The target was a bacterial DUF1611 domain-containing protein: MTPRLRVVDSITELRPGLDAGCLAVSGSHGGISSAQYAWAARPLLAVFNDAGVGKDRAGLAALPFLQGHGIAACTVGHHSARIGEARSTLDEGVISHCNERALALGAAPGQACAALIERLMGGAG

The starting binder was a nanobody: QVQLVESGGGLVQAGGSLRLSCAASGRTDDIILMGWFRQAPGKERDIVAAIAWSSDETYYADSVKGRFTISRDNAKNTVYLQMNSLKPEDTAVYYCNAAFFPRGSPTFYDSWGQGTQVTVSS

This is the structural model for those sequences.
Amino acid sequence: MTPRLRVVDSITELRPGLDAGCLAVSGSHGGISSAQYAWAARPLLAVFNDAGVGKDRAGLAALPFLQGHGIAACTVGHHSARIGEARSTLDEGVISHCNERALALGAAPGQACAALIERLMGGAG
Amino acid sequence: QVQLVESGGGLVQAGGSLRLSCAASGRTDDIILMGWFRQAPGKERDIVAAIAWSSDETYYADSVKGRFTISRDNAKNTVYLQMNSLKPEDTAVYYCNAAFFPRGSPTFYDSWGQGTQVTVSS
């Protein structure tokens, strides 16, 4: 039952019906339209860039949106990872914000994204 | 710290219309998303529509697309759900939700209204 990892520069690259239950690490910012693409694929967790310089914190709307759909979601800080580059999100990203379901999976602000993903994939297994 | 008051529910015949309102009061400065959820008896609460506070970007569940419209009046801190062409399947308690992300917080908070009943008779 090890979740599959999907590392996608754009959240639109997730595959509805094929990527269900995946750990989705993306380069997308956490806007509501990005969140809709994530939800269509039904991942176990979706990770976005918080794009923290965005007006009115638009890069965080995915978190309450996906929580409303029962999907765990978190962001990495925009200073820690380059937007649009999912490998940067995974390898360099530091978790900045979490919805409640991501917290329940063990995500925490300040945590390396790679450490979270490694743990959720069963690490030592 | 944010109170939500719904109104506009009721009993209506299939094909009819209702308009729900949800007024937010209290600490409303950090709202980033508002929306409507519904819960039919014996079912889980499902999202119906949402509107992003800063961009007016909207979302609709497939079951209501083309029939329901979400809109907002920021001066009144109020969102509306115009429900047209109502079907018996739309019968549910409708809940307003607001999500706020205070600056410096690593997570958001939800506020929920008490719910308003919508009943669509055939």

The site centred on the target's helical Leu63, Pro64 and Phe65, with Ile32, Ser33, Gln36 and Trp39 on one flank and Arg57, Leu60, His97 and Cys98 on the other. The nanobody's CDR1 covered the centre, CDR2 met the first flank, and CDR3 reached across the second. Numbering is sequential along each chain, not an antibody scheme. All structures and outcomes were computed, so experiments might tell a different story. Each design was built on the best so far, the template.

The first design combined S54G in CDR2 with D110T in CDR3. Ser54 had rested against target Asp56, while Asp110 grazed target Gln67. It came out ahead in the prediction and became the template. Gly54 only brushed Asp56 and Thr110 made no lasting contact, so the contacts did not explain the gain.

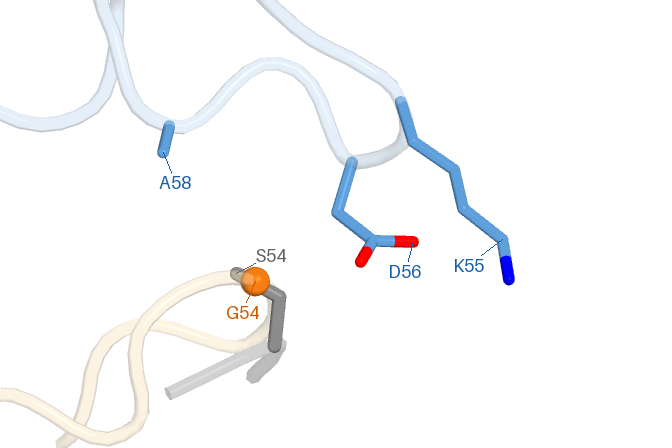
S54G beside target Lys55, Asp56 and Ala58, with the old side chain gray, the new one orange and target residues blue. Dashes in these pictures mark polar contacts in a single prediction; some don't hold up in repeat predictions, and the text doesn't count them.

L33R replaced a CDR1 leucine lying on target Pro64 and Phe65, and R103Q removed a CDR3 positive charge near target Arg57. Predicted affinity fell sharply, and no reliable binding mode emerged. Burying arginine against a hydrophobic patch probably cost more than any relief of repulsion could repay.

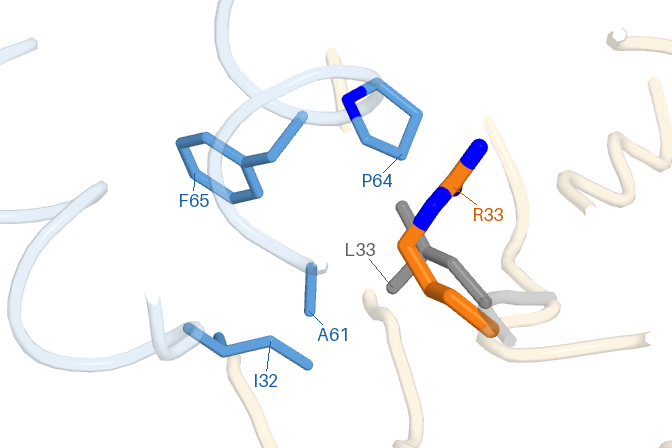
L33R with target Ile32, Pro64 and Phe65.

Next came A52L in CDR2 and S105D in CDR3, at residues that skimmed target Ile32 and His97, respectively. The design ranked far lower and could not be placed with confidence. Leucine may have lacked room, though the new charge could also have been responsible.

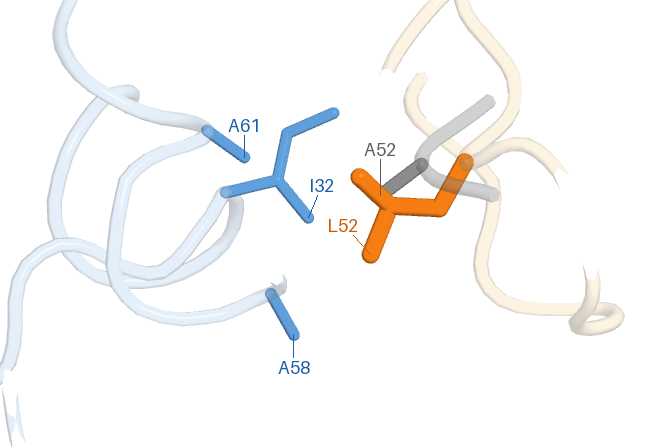
A52L near target Ile32, Ala58 and Ala61.

L33F enlarged the leucine on target Pro64 and Phe65, while G54A added a methyl group beside target Asp56. This pair underperformed in silico. Phe33 kept both contacts and reached target Ile32, and Ala54 settled against Asp56, so more contact did not mean a better fit.

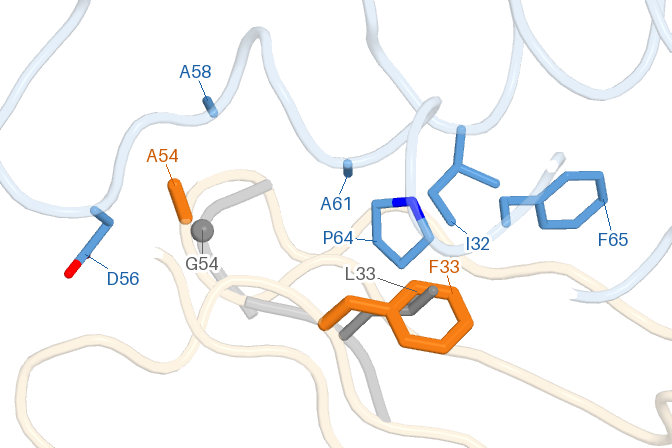
L33F and G54A with target Ile32, Asp56, Pro64 and Phe65.

G54H changed the same glycine near target Asp56, and A99L the CDR3 alanine against target Pro64. The design came out far behind in the prediction, with its placement uncertain. Both changes added bulk, which may have held the two surfaces apart.

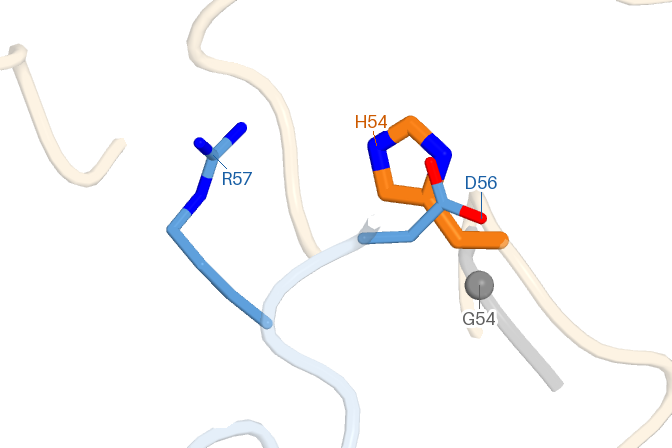
G54H, laid onto the template's pose, beside target Asp56 and Arg57.

L33H altered the leucine on target Pro64 and Phe65, and F108I the CDR3 ring that met target Leu63, Pro64, Gln67 and Asn99. Predicted affinity dropped steeply, and no convincing complex formed. A polar ring and a shorter, branched side chain plausibly weakened the hydrophobic cover over Pro64.

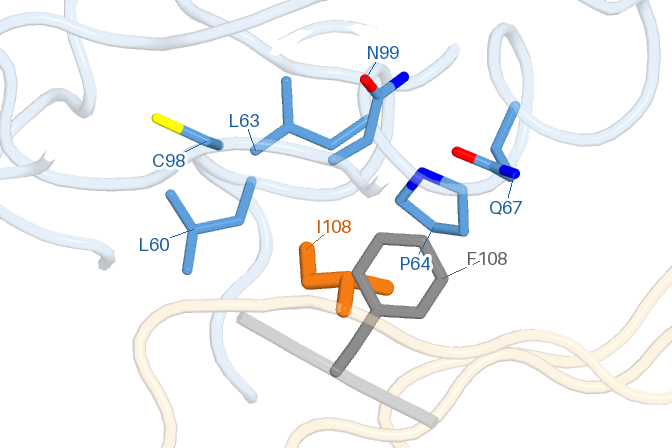
F108I among target Leu63, Pro64, Gln67 and Asn99.

E57L was paired with F101H. In CDR2, Glu57 had touched target Ile32 and hydrogen-bonded to Ser33; in CDR3, Phe101 lay against target Leu60, Leu63 and His97, its backbone bonded to Arg57. The design ranked much lower and had no dependable pose. Each change shifted polarity, probably away from what its surroundings suited.

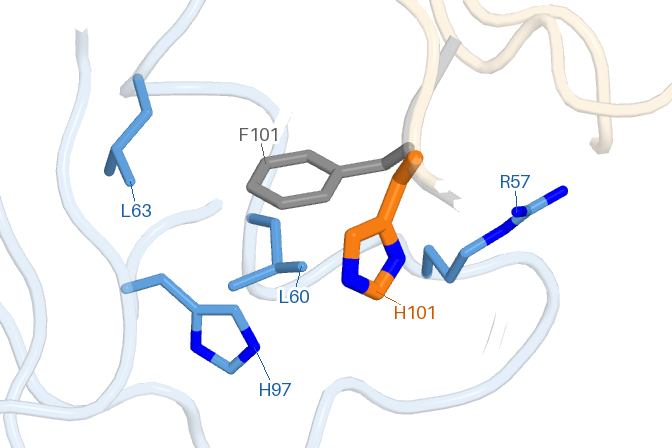
F101H with target Arg57, Leu60, Leu63 and His97.

S55D and S105A changed two peripheral serines, which grazed target Ala58 and His97, respectively. Predicted affinity rose, and both changes entered the template. Asp55 lightly touched target His29 and Ala58, Ala105 had no steady partner, and binder Thr107 gained contact with target Leu103. CDR3 may have settled more snugly, but neither change was tested alone.

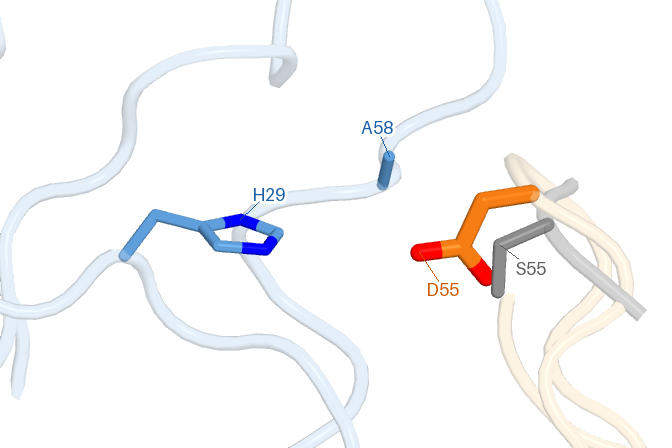
S55D near target His29 and Ala58.

E57M replaced the glutamate now hydrogen-bonded to the backbone of target Ile32 and Ser33, and P106A a CDR3 proline then lightly touching target Cys98, Leu103 and Pro109. The design underperformed badly in silico. Ala106 made a backbone bond to Cys98 and met Pro109, but Met57 merely leaned on Ile32, and binder Thr107 lost Leu103. Methionine's inability to replace the carboxylate's hydrogen bonds was a likely cause.

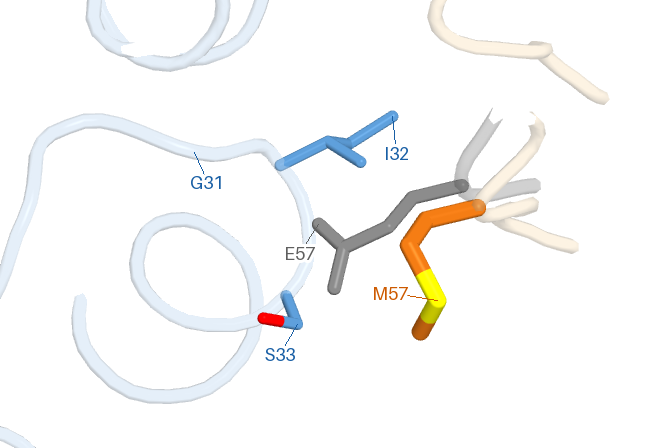
E57M beside target Gly31, Ile32 and Ser33.

D55K reversed a charge near target His29 and Ala58, while F108Y added a hydroxyl to the ring on target Leu63 and Pro64. This design ranked far below the template. Tyr108 kept the same neighbours, Lys55 met Ala58, and binder Asp30 gained a salt bridge to target Arg57. Binder Glu57, however, lost its bond to the target's Ser33 backbone, which may have contributed.

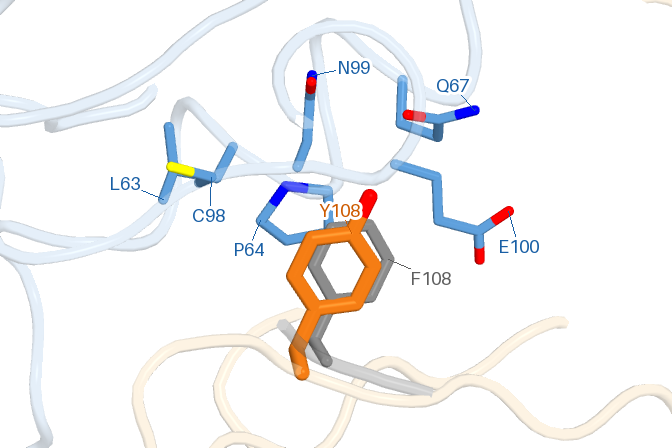
F108Y with target Leu63, Pro64, Gln67 and Asn99.

F101Q and F108L replaced two CDR3 rings, the first on target Leu60 and His97, the second on target Leu63, Pro64, Gln67 and Asn99. Predicted affinity fell a long way, leaving no trustworthy pose. Glutamine and leucine presumably could not reproduce those broad, flat hydrophobic faces.

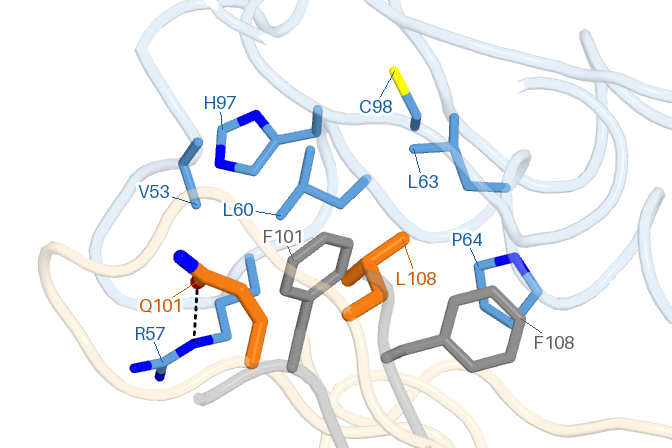
F101Q and F108L with target Leu60, Leu63, Pro64 and His97.

The same phenylalanines, with the same contacts, were then changed by F101K and F108V. The design came out far behind in the prediction, again without a credible placement. A charge beside target Leu60 and a small valine over target Pro64 probably matched this surface poorly.

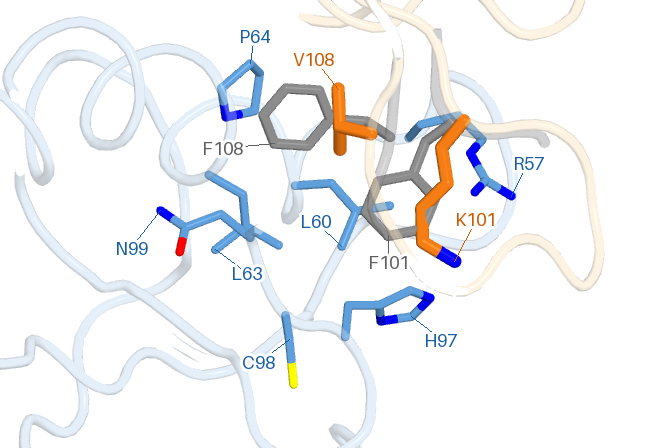
F101K and F108V, laid onto the template's pose, with target Leu60, Leu63, Pro64 and His97.

I32V trimmed a CDR1 isoleucine touching target Arg57, Leu60 and Pro64, and T110Q lengthened a residue with no stable partner. The pair outperformed the template in silico and was carried forward. Val32 retained those contacts and added target Ala61, while Gln110 brushed target Gln67. Valine may have let CDR1 sit closer, although its share of the gain was not isolated.

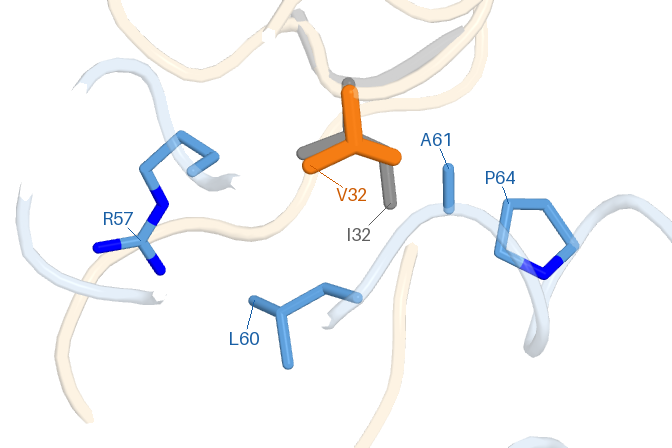
I32V against target Arg57, Leu60, Ala61 and Pro64.

T58N, at a CDR2 threonine skimming target Ile32 and Gln36, accompanied another F108Y over target Leu63 and Pro64. The design ranked much lower. Asn58 bonded through its backbone to Gln36, but Tyr108 lost Leu63, and binder Thr107 lost its bond to target Glu100. With both Tyr108 designs faring poorly, the hydroxyl seemed hard to accommodate.

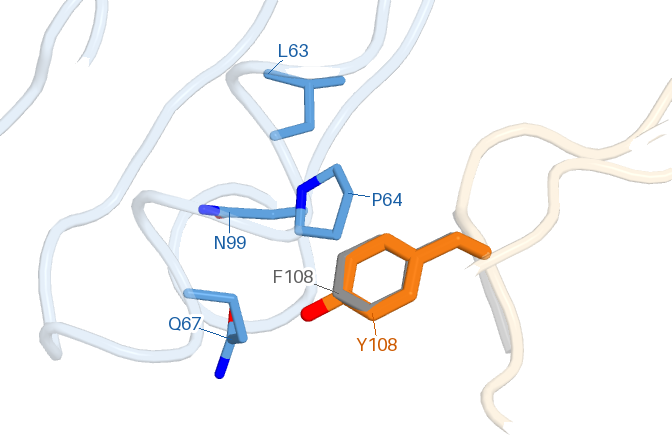
F108Y beside target Leu63, Pro64, Gln67 and Asn99.

G54Y put a ring where glycine grazed target Asp56 and Ala58, and Y59A removed a CDR2 ring lying on target Gln36, Trp39 and Phe65. Predicted affinity fell. Tyr54 met Asp56, but Ala59 could not reach Trp39, and binder Glu57 lost its bonds to the target backbone. Tyr59 may have helped hold CDR2 in position.

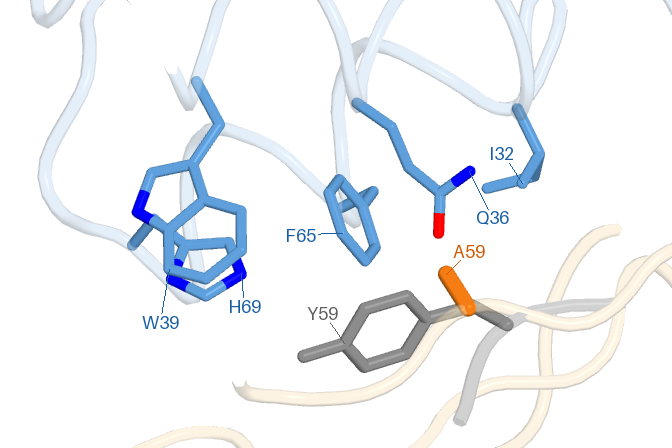
Y59A with target Gln36, Trp39 and Phe65.

L33F returned, at the leucine now touching target Ile32, Pro64 and Phe65, alongside T58Y at the threonine near target Ile32 and Gln36. The design underperformed by a wide margin in silico. Both positions kept their partners, so the contacts offered no explanation, though neither Phe33 design had beaten its template.

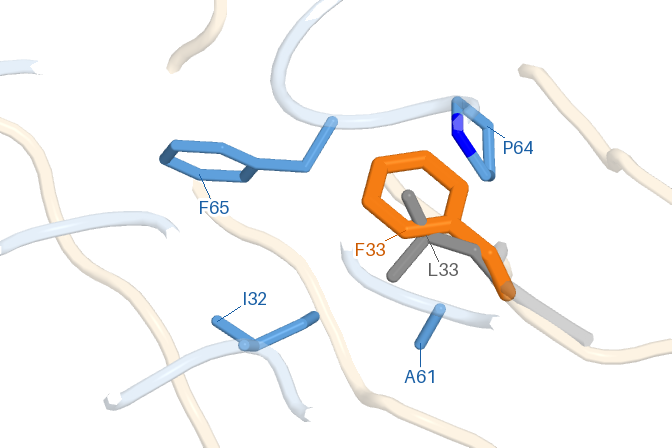
L33F against target Ile32, Pro64 and Phe65.

G54A, beside target Asp56 and Ala58, was combined with Y59R at the ring on target Gln36, Trp39 and Phe65. It came out far behind in the prediction. Ala54 made firmer contact and Arg59 hydrogen-bonded to Gln36, but the Trp39 contact and binder Glu57's bonds to the target backbone disappeared. The echo of Y59A suggested that tyrosine supported those bonds.

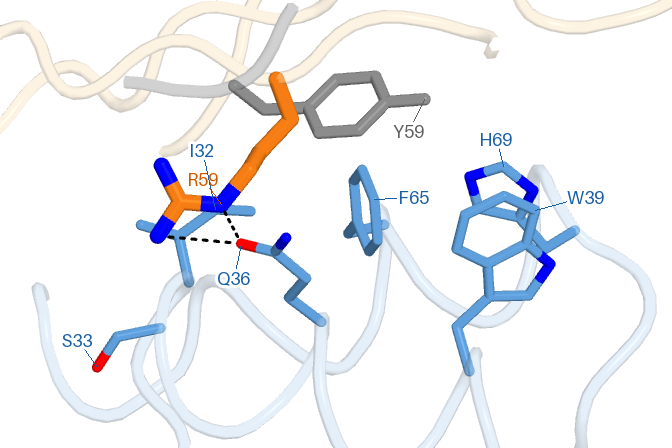
Y59R with target Ile32, Gln36, Trp39 and Phe65.

V32A shortened the valine on target Arg57, Leu60, Ala61 and Pro64, and F101I replaced the ring on target Leu60, Leu63 and His97. Predicted affinity fell steeply. Ala32 reached only Arg57, while Ile101 kept Leu60 and its backbone bond to Arg57 but lost Leu63 and His97. The smaller side chains probably left the interface underfilled.

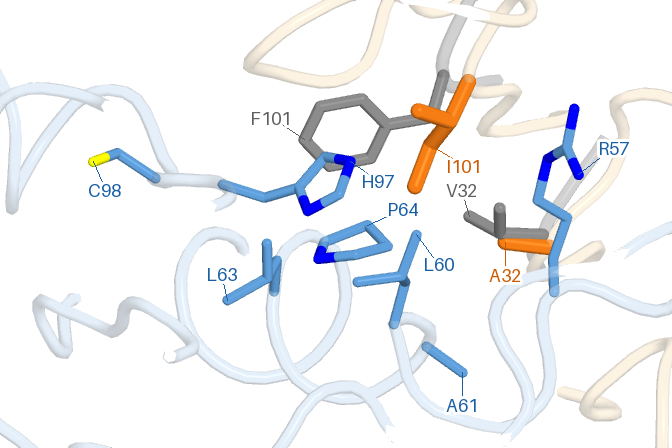
F101I and V32A with target Arg57, Leu60, Leu63, Pro64 and His97.

The best design therefore carried I32V, S54G, S55D, S105A and D110Q, the last by way of threonine. It ranked far higher than the start, with a confidently predicted interface.

Its sequence was: QVQLVESGGGLVQAGGSLRLSCAASGRTDDIVLMGWFRQAPGKERDIVAAIAWGDDETYYADSVKGRFTISRDNAKNTVYLQMNSLKPEDTAVYYCNAAFFPRGAPTFYQSWGQGTQVTVSS

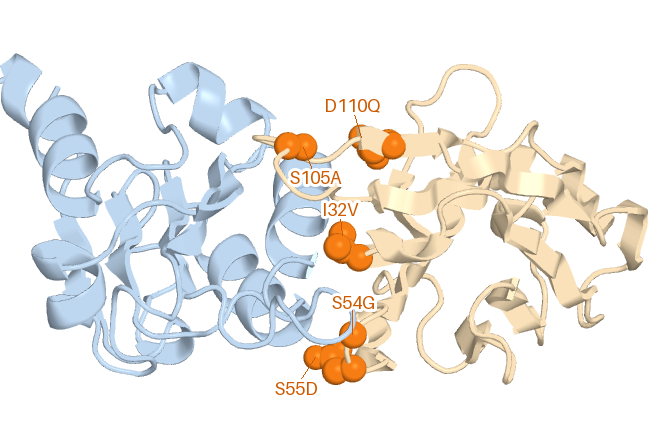
The final complex, with the target pale blue, the binder pale orange and side chains that differ from the start as orange spheres.

For this target, the predictions favored a closely fitted hydrophobic centre, with binder Val32, Leu33 and a small Ala99 around target Pro64, and binder Phe101 and Phe108 spanning target Leu60, Leu63 and their neighbours. On one flank they favored binder Glu57 accepting hydrogen bonds from the target's Ile32 and Ser33 backbone, with binder Tyr59 reaching target Trp39. On the other, binder Pro106 and Thr107 bonded to the backbone of target Cys98.

Because changes came in pairs, these individual preferences remained inferences. Gains came from modest changes, mostly at the rim, and an extra contact or salt bridge was no guarantee of one. The things to avoid were added bulk at binder positions 52, 54 and 99, polar or larger residues at 33, and any replacement of Glu57, Tyr59, Phe101 or Phe108.